The starting design was a 92-residue minibinder that rested its second and third helices against a mostly helical face of arsenate reductase from Neisseriaceae.

Target sequence: MSKIVILYHNNRCSKSRAALALLQVRGIKTQVVNYLDVAPTFEELQNIFTKLGTDSPRSMMRVKDSLYRELGLDNAELSDDDLLKAIAEHPTLLERPIAVIGDKAAVGRPLENIEALL

Starting binder sequence: MSRAEREFRRLLRRAREIYREFRRYPGARDSAIVVFAYYSPYEDLDVRDEARLEEAIEDLREAIRYAYSKAEERYEAGEPEELEVLRRILGQ

Folding the sequences together gives this model.
């Protein structure tokens, strides 16, 4: 049974398009999630965070985005769940692209992070 | 023309050239497609849009970095053509 990559994708983002193009040219079965059209649930975001294996949900967030600052998300006292809920409420906060395959995930910045999962 | 505009046009020309050359090598197909995905949205860029111009410069630099990284991998694997082409395009 071939593995399926779930790609959290924004077509307006060049890095996200590059990830999709790479997966397609390699013939890898890909489920594209247009996360700005259908916002990920809190549970989906928890799953991504777990599979990334990083110390903070900030690794999957657009921390340079003005909304991030406006919502005060740089506050060190915020919990992981607080941050993940903020993404669920404001999907534009999600960093892209993110690829999920099996028990692993990677943020494609740089694209080689996604390539390492394949 | 501004410095940013000159840089953008230089980078765009280089990205196009990398794409054109890399598609000639079966082993560089992935790199060619990735480079194309990076530069193709900027073919019609209005350079007066400062935010988009800055974004384009960043993305084009990333495309070139990516192509160089893959060319180095292929060089280490005994296939030097892509790296030789990149050095010529980049003036190195």
């Amino acid at each position: 049974m071939s593995k399926i990559v779930i790609l959290y994708h924004n077509n307006r983002c060049s890095k996200s398009r590059a990830a999709l193009a790479l997966l397609q040219v390699r013939g890898i079965k890909t489920q594209v999630v247009n996360y700005l059209d259908v916002a990920p649930t809190f549970e989906e975001l928890q799953n991504i965070f777990t599979k990334l294996g990083t110390d903070s949900p900030r690794s999957m967030m657009r921390v340079k985005d003005s909304l991030y600052r406006e919502l005060g998300l740089d506050n060190a006292e915020l919990s992981d769940d607080d941050l993940l809920k903020a993404i669920a409420e404001h999907p534009t906060l999600l960093e892209r692209p993110i690829a999920v395959i099996g028990d692993k995930a990677a943020v494609g910045r740089p694209l080689e992070n996604i390539e390492a999962l394949l | 023309m501004s410095r940013a505009e000159r840089e953008f046009r230089r980078l765009l020309r280089r990205a196009r050239e990398i794409y054109r050359e890399f598609r000639r090598y079966p082993g560089a197909r992935d790199s060619a497609i990735v480079v194309f995905a990076y530069y193709s949205p900027y073919e019609d860029l209005d350079v007066r849009d400062e935010a988009r111009l800055e974004e384009a410069i960043e993305d084009l630099r990333e495309a070139i970095r990516y192509a160089y990284s893959k060319a180095e991998e292929r060089y280490e694997a005994g296939e030097p053509e892509e790296l030789e082409v990149l050095r010529r395009i980049l003036g190195q």

The binder's helix 2 ran along the target helix spanning S14 to R26, covering the nonpolar side chains of A18, A21, L22 and V25. Helix 3 met target S14 and K15 at one end of the site and target L111, E112 and E115 at the other. All structures, and every judgment of whether a change helped, hurt or preserved binding, came from computation rather than measurement. Each trial made substitutions in the best binder so far, called the template.

In trial 1, D30W compromised the predicted affinity. The aspartate on helix 2 had lain against target L22 and formed a salt bridge with target R26. Tryptophan gave up both for contact with target V25, and binder R29, I33 and V34 also lost contacts, suggesting that the bulky ring disturbed its neighbours.

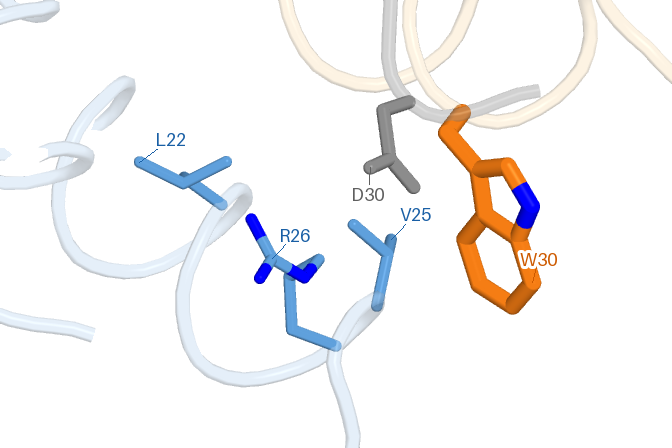
D30W near target L22, V25 and R26, with the old side chain in gray, the new one in orange and target residues in blue. Throughout, dashed lines are the polar contacts of just the one model drawn; only those that persist from model to model count as bonds in the text.

Introducing Y66M in trial 2 gave far looser predicted binding. The tyrosine on helix 3 had nestled against target L111, E112 and E115 and hydrogen-bonded to E115. With methionine, the binder could not be placed reliably. A flexible chain was probably a poor stand-in for a broad ring carrying a hydrogen-bond donor.

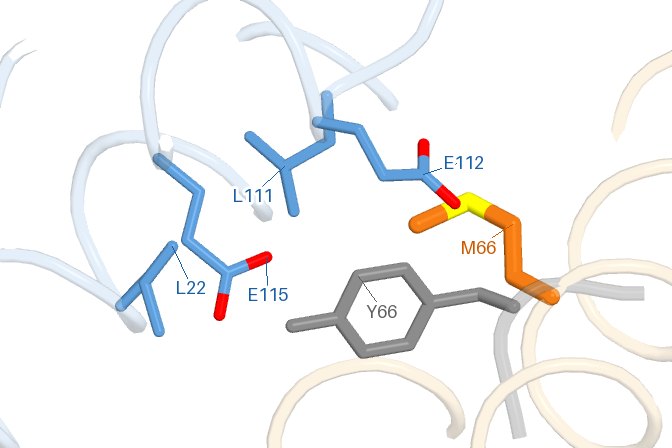
Y66M beside target L22, L111, E112 and E115.

Trial 3 modelled R29A, which appeared to impair binding. The arginine on helix 2 had leaned on target V25, whereas alanine made no lasting contact. Binder D30 also lost target L22, and binder I33 lost target A21. Arginine's long aliphatic stem may have helped seat this end of the helix.

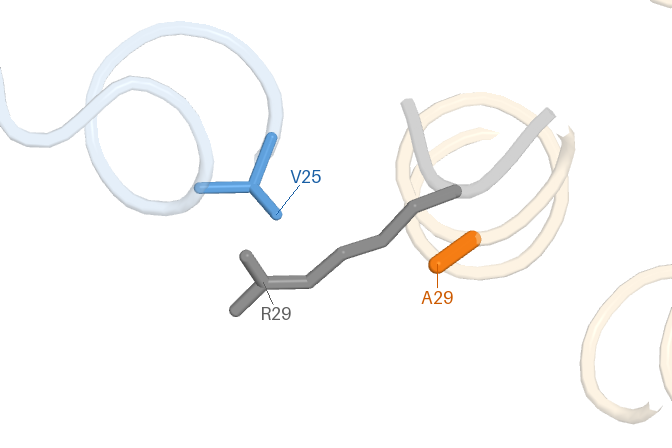
R29A beside target V25.

Y38F and K70R, combined in trial 4, were expected to weaken binding. On helix 2, phenylalanine kept the tyrosine's contacts with target S14, K15 and A18. On helix 3, the lysine's salt bridge to target E115 disappeared, and the arginine sat near the similarly charged target R26. Charge was a plausible culprit, but neither substitution was tried alone.

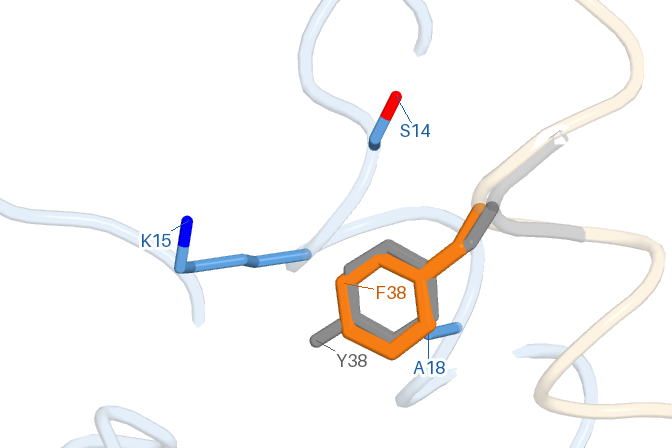
Y38F with target S14, K15 and A18.

When Y42F was applied in trial 5, binding was predicted to stay about the same, and the substitution was not kept. Removing the hydroxyl from this helix 2 residue cost a hydrogen bond to target S14, which the ring now only grazed. That bond apparently contributed little.

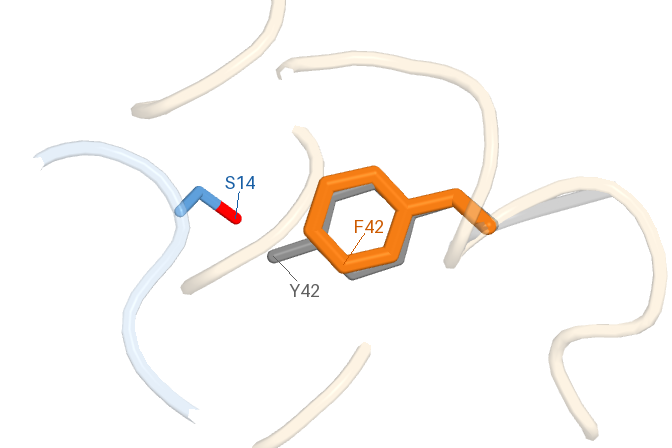
Y42F next to target S14.

For V34Y in trial 6, predicted affinity was severely compromised. The valine on helix 2 had fitted against target L22 and L111, and the tyrosine variant had no dependable binding arrangement. The space by these leucines probably suited a compact nonpolar side chain and left too little room for a ring.

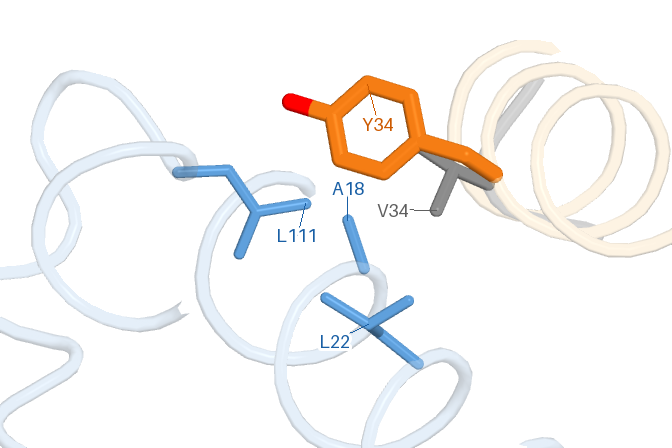
V34Y overlaid on the template's pose, with target A18, L22 and L111.

With Y66G introduced in trial 7, the model showed much looser binding. Glycine removed the entire side chain that had engaged target L111, E112 and E115, and the binder's placement became uncertain. Glycine can also destabilize helices, but helix-friendly methionine had fared badly too, pointing to the missing ring as the shared problem.

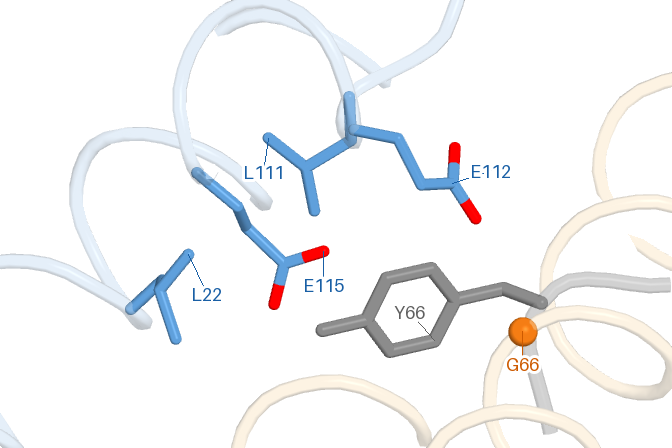
Y66G with target L22, L111, E112 and E115.

Modelled in trial 8, R65N appeared to impair binding greatly. The arginine on helix 3 had formed a salt bridge with target E112, and no convincing complex emerged without it. Asparagine is shorter and neutral, so it presumably lacked both the reach and the charge to hold that glutamate.

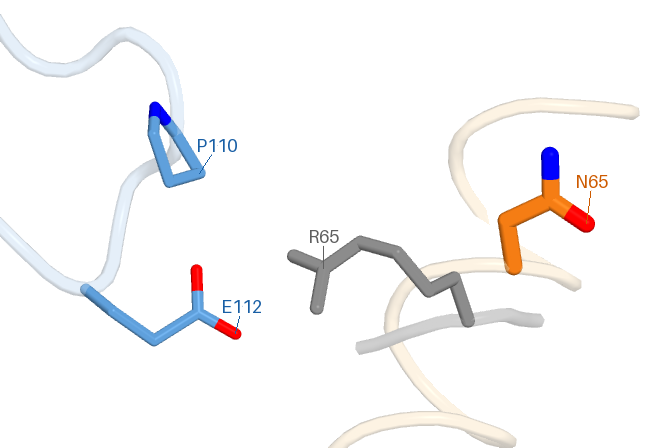
R65N near target P110 and E112.

D59E, in trial 9, was expected to weaken binding. Glutamate at this helix 3 position still touched target S14 and paired with target K15, but it lost the aspartate's hydrogen bond to S14. The charge was unchanged, so the extra methylene probably moved the carboxylate out of position to serve both partners.

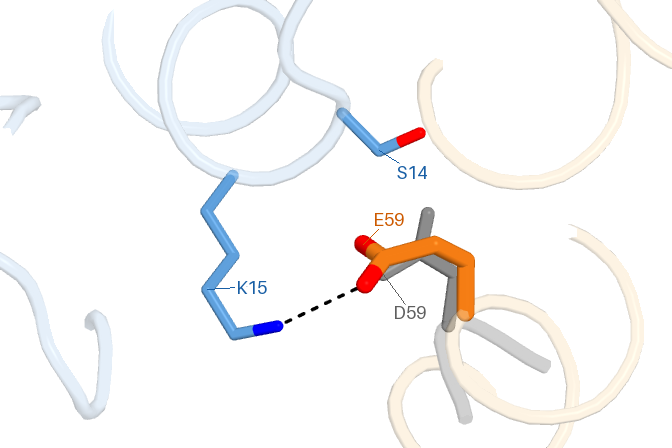
D59E with target S14 and K15.

When E62D was applied in trial 10, binding was predicted to strengthen. The glutamate on helix 3 had sat close to target E112, another negative charge, while the shorter aspartate formed a salt bridge with target K15. Trading repulsion for attraction likely explained the gain. Contacts on helix 2 shifted too: binder Y38 gained a backbone hydrogen bond with target S14, and binder D30 lost its salt bridge to target R26. E62D was carried into the template.

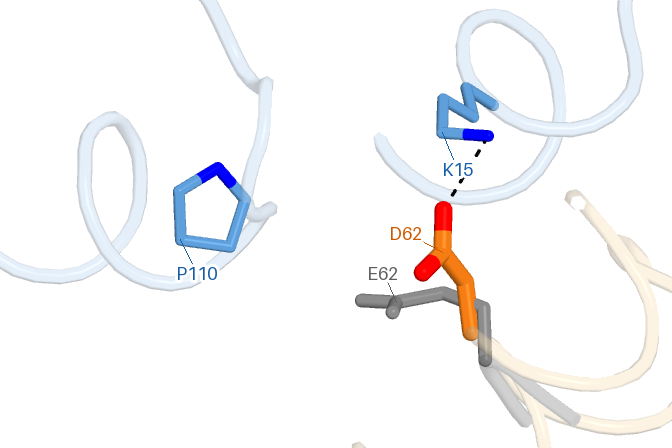
E62D near target K15 and P110.

The predicted affinity for S40N with R65G, in trial 11, fell sharply. In the template, S40 on helix 2 had hydrogen-bonded to target R17, and binder R65 had paired with target E112. The variant could not be positioned with confidence. Losing the arginine may have been enough, given trial 8, although the effect of S40N was not separated.

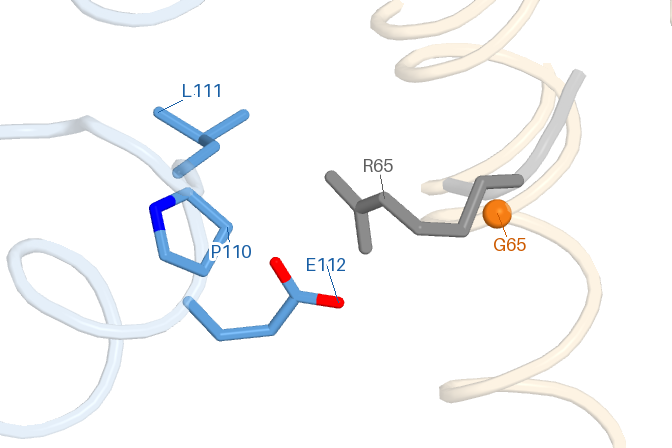
R65G with target P110, L111 and E112.

Introducing Y38D in trial 12 led to looser computed binding. The aspartate kept the backbone hydrogen bond with target S14 and the contact with target A18, and it added a hydrogen bond to S14 and a salt bridge to target K15. However, binder D59 lost its own bridge to that lysine. The new acid seemed to compete for an occupied partner while sacrificing the ring's surface.

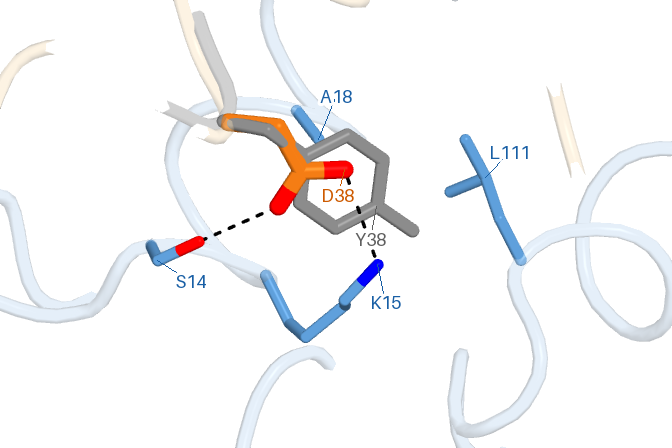
Y38D among target S14, K15, A18 and L111.

Trial 13 modelled E58G together with D62N, and the pair appeared to impair binding severely. On helix 3, E58 had only brushed target K15, while D62 had formed a salt bridge with it. With both acids gone, there was no reliable bound structure. Less negative charge around the lysine was a likely cause, though glycine may also have loosened the helix.

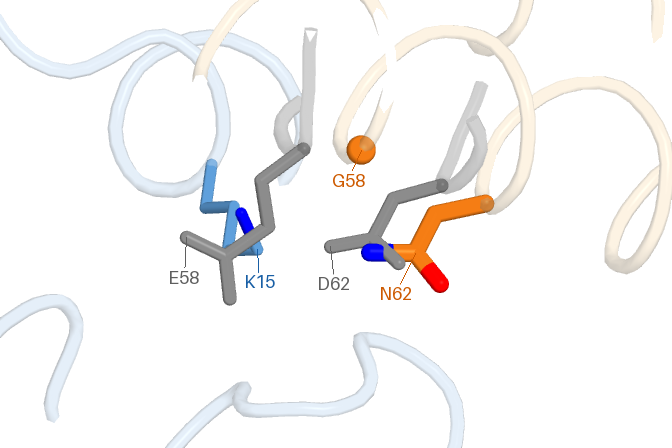
E58G and D62N around target K15.

R65M, in trial 14, was expected to weaken binding greatly. Methionine preserved much of the arginine's length, but it could not replace the salt bridge to target E112 and found no stable contact. Alongside the asparagine and glycine variants, this suggested that the position needed a positive charge.

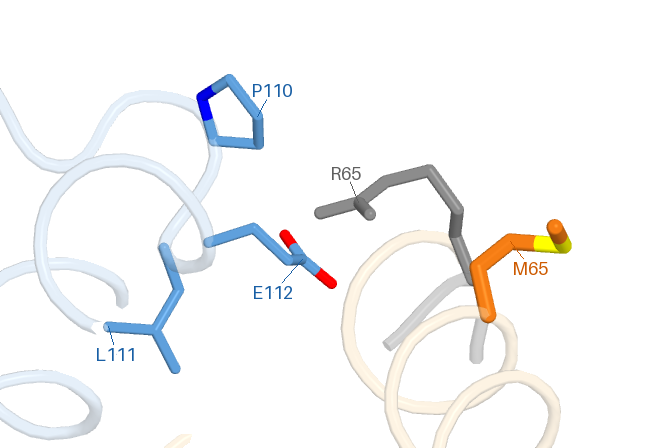
R65M beside target P110, L111 and E112.

When D30N and Y66W were applied in trial 15, binding was predicted to strengthen greatly. Asparagine lay against target V25, just as the template's aspartate had. The tyrosine had by then been resting only on target L111, whereas tryptophan spread across target L22, L111, E112 and E115. The larger ring offered the more visible explanation, but the trial did not isolate it. Both substitutions joined the template.

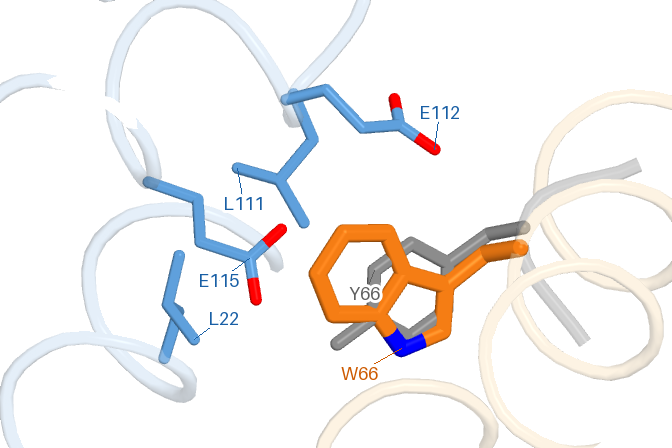
Y66W with target L22, L111, E112 and E115.

For N30I with Y42L, in trial 16, predicted affinity was reduced. Isoleucine still met target V25, but leucine scarcely reached target S14, against which the tyrosine had rested. Binder V34 also lost target A21, and binder P41 lost target S14. Helix 2 may have sat less snugly, and either substitution could have been responsible.

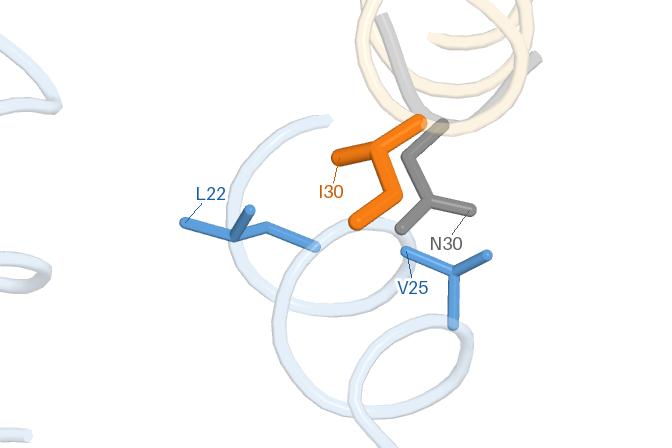
N30I near target L22 and V25.

Introducing P41I in trial 17 gave tighter predicted binding. The proline on helix 2 had contacted target S14 and R17. Isoleucine kept both and also reached R12 in the adjoining target loop. The added surface probably helped, as may the restored backbone NH, which proline lacks. P41I was carried forward.

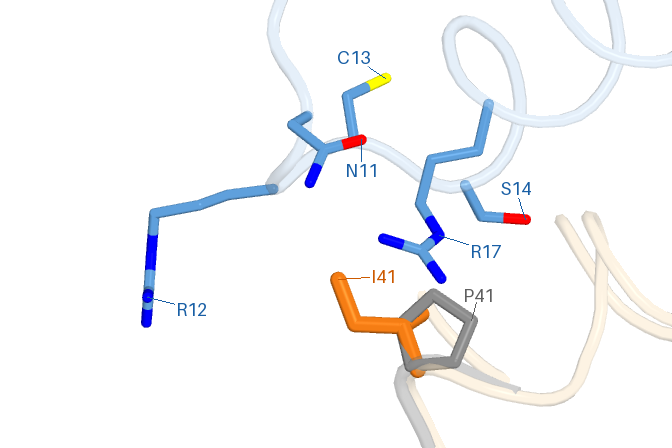
P41I with target N11, R12, C13, S14 and R17.

Trial 18 modelled R65N on the updated template, where it again appeared to impair binding greatly. The salt bridge to target E112 was removed, and the binder's position became uncertain. The gains made elsewhere evidently could not compensate for this arginine.

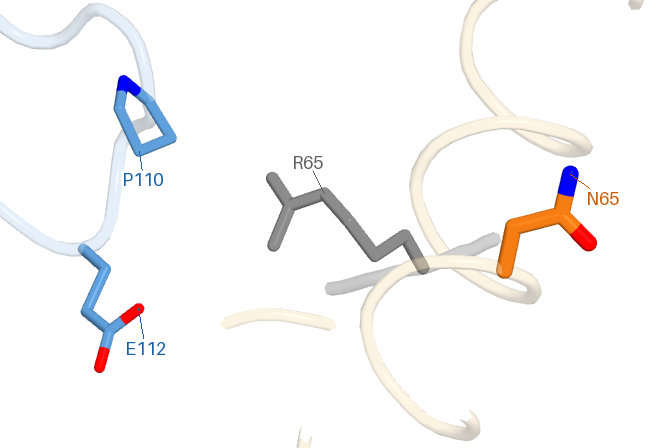
R65N next to target P110 and E112.

I33A, in trial 19, was expected to leave binding about as it was, and it was not adopted. The isoleucine on helix 2 had pressed against target V25, while alanine only skimmed target A21 and V25. That packing seemed dispensable, perhaps because binder N30 also covered the valine.

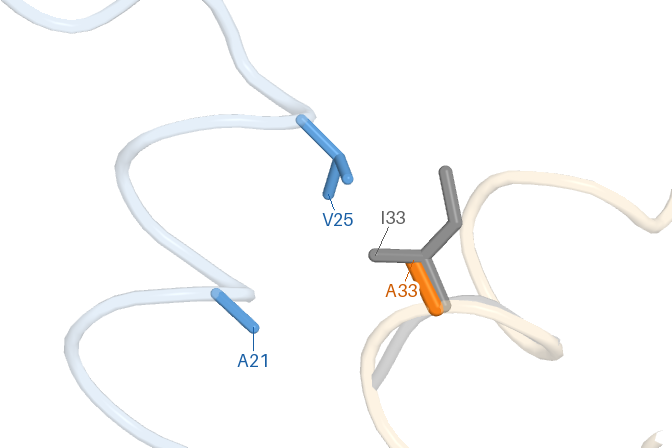
I33A beside target A21 and V25.

The best design overall came from trial 17 and carried D30N, P41I, E62D and Y66W. It was predicted to bind far better than the starting design, and its interface was modelled with confidence.

Final binder sequence: MSRAEREFRRLLRRAREIYREFRRYPGARNSAIVVFAYYSIYEDLDVRDEARLEEAIEDLRDAIRWAYSKAEERYEAGEPEELEVLRRILGQ

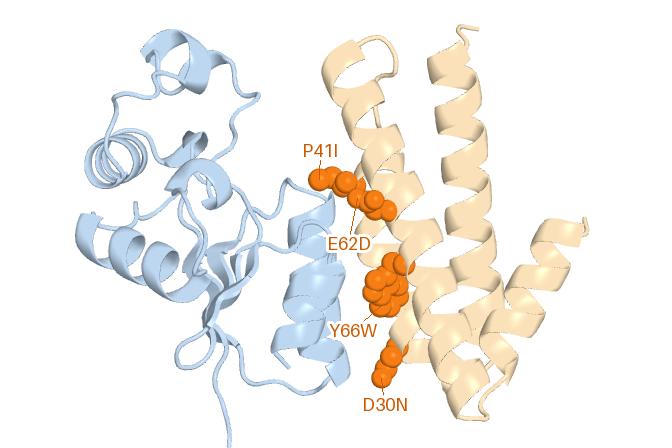
The final complex, with the target in pale blue, the binder in pale orange and side chains that differ from the start as orange spheres.

Against this target, the predictions favored a helix 3 that matched the charges on either side of a nonpolar patch. Position 65 called for arginine facing target E112, and every neutral replacement tried came with a large predicted loss. Target K15 was best met by short acids, with aspartate preferred over glutamate at binder positions 59 and 62. Position 66 favored a large aromatic ring over target L111 that could hydrogen-bond to target E115, with tryptophan in the best design. In the final model, binder E55, E58 and K70 added salt bridges to target R96, K15 and E115, respectively.

On helix 2, the predictions favored a compact nonpolar residue at 34 against target L22, tyrosine over aspartate at 38, and isoleucine at 41 reaching toward target R12. Asparagine suited position 30 in the best design, while 33 tolerated alanine and 42 tolerated phenylalanine. They argued against bulky rings at binder positions 30 and 34, trimming 29 to alanine, removing the ring at 66, and stripping away the charges that faced target K15 and E112.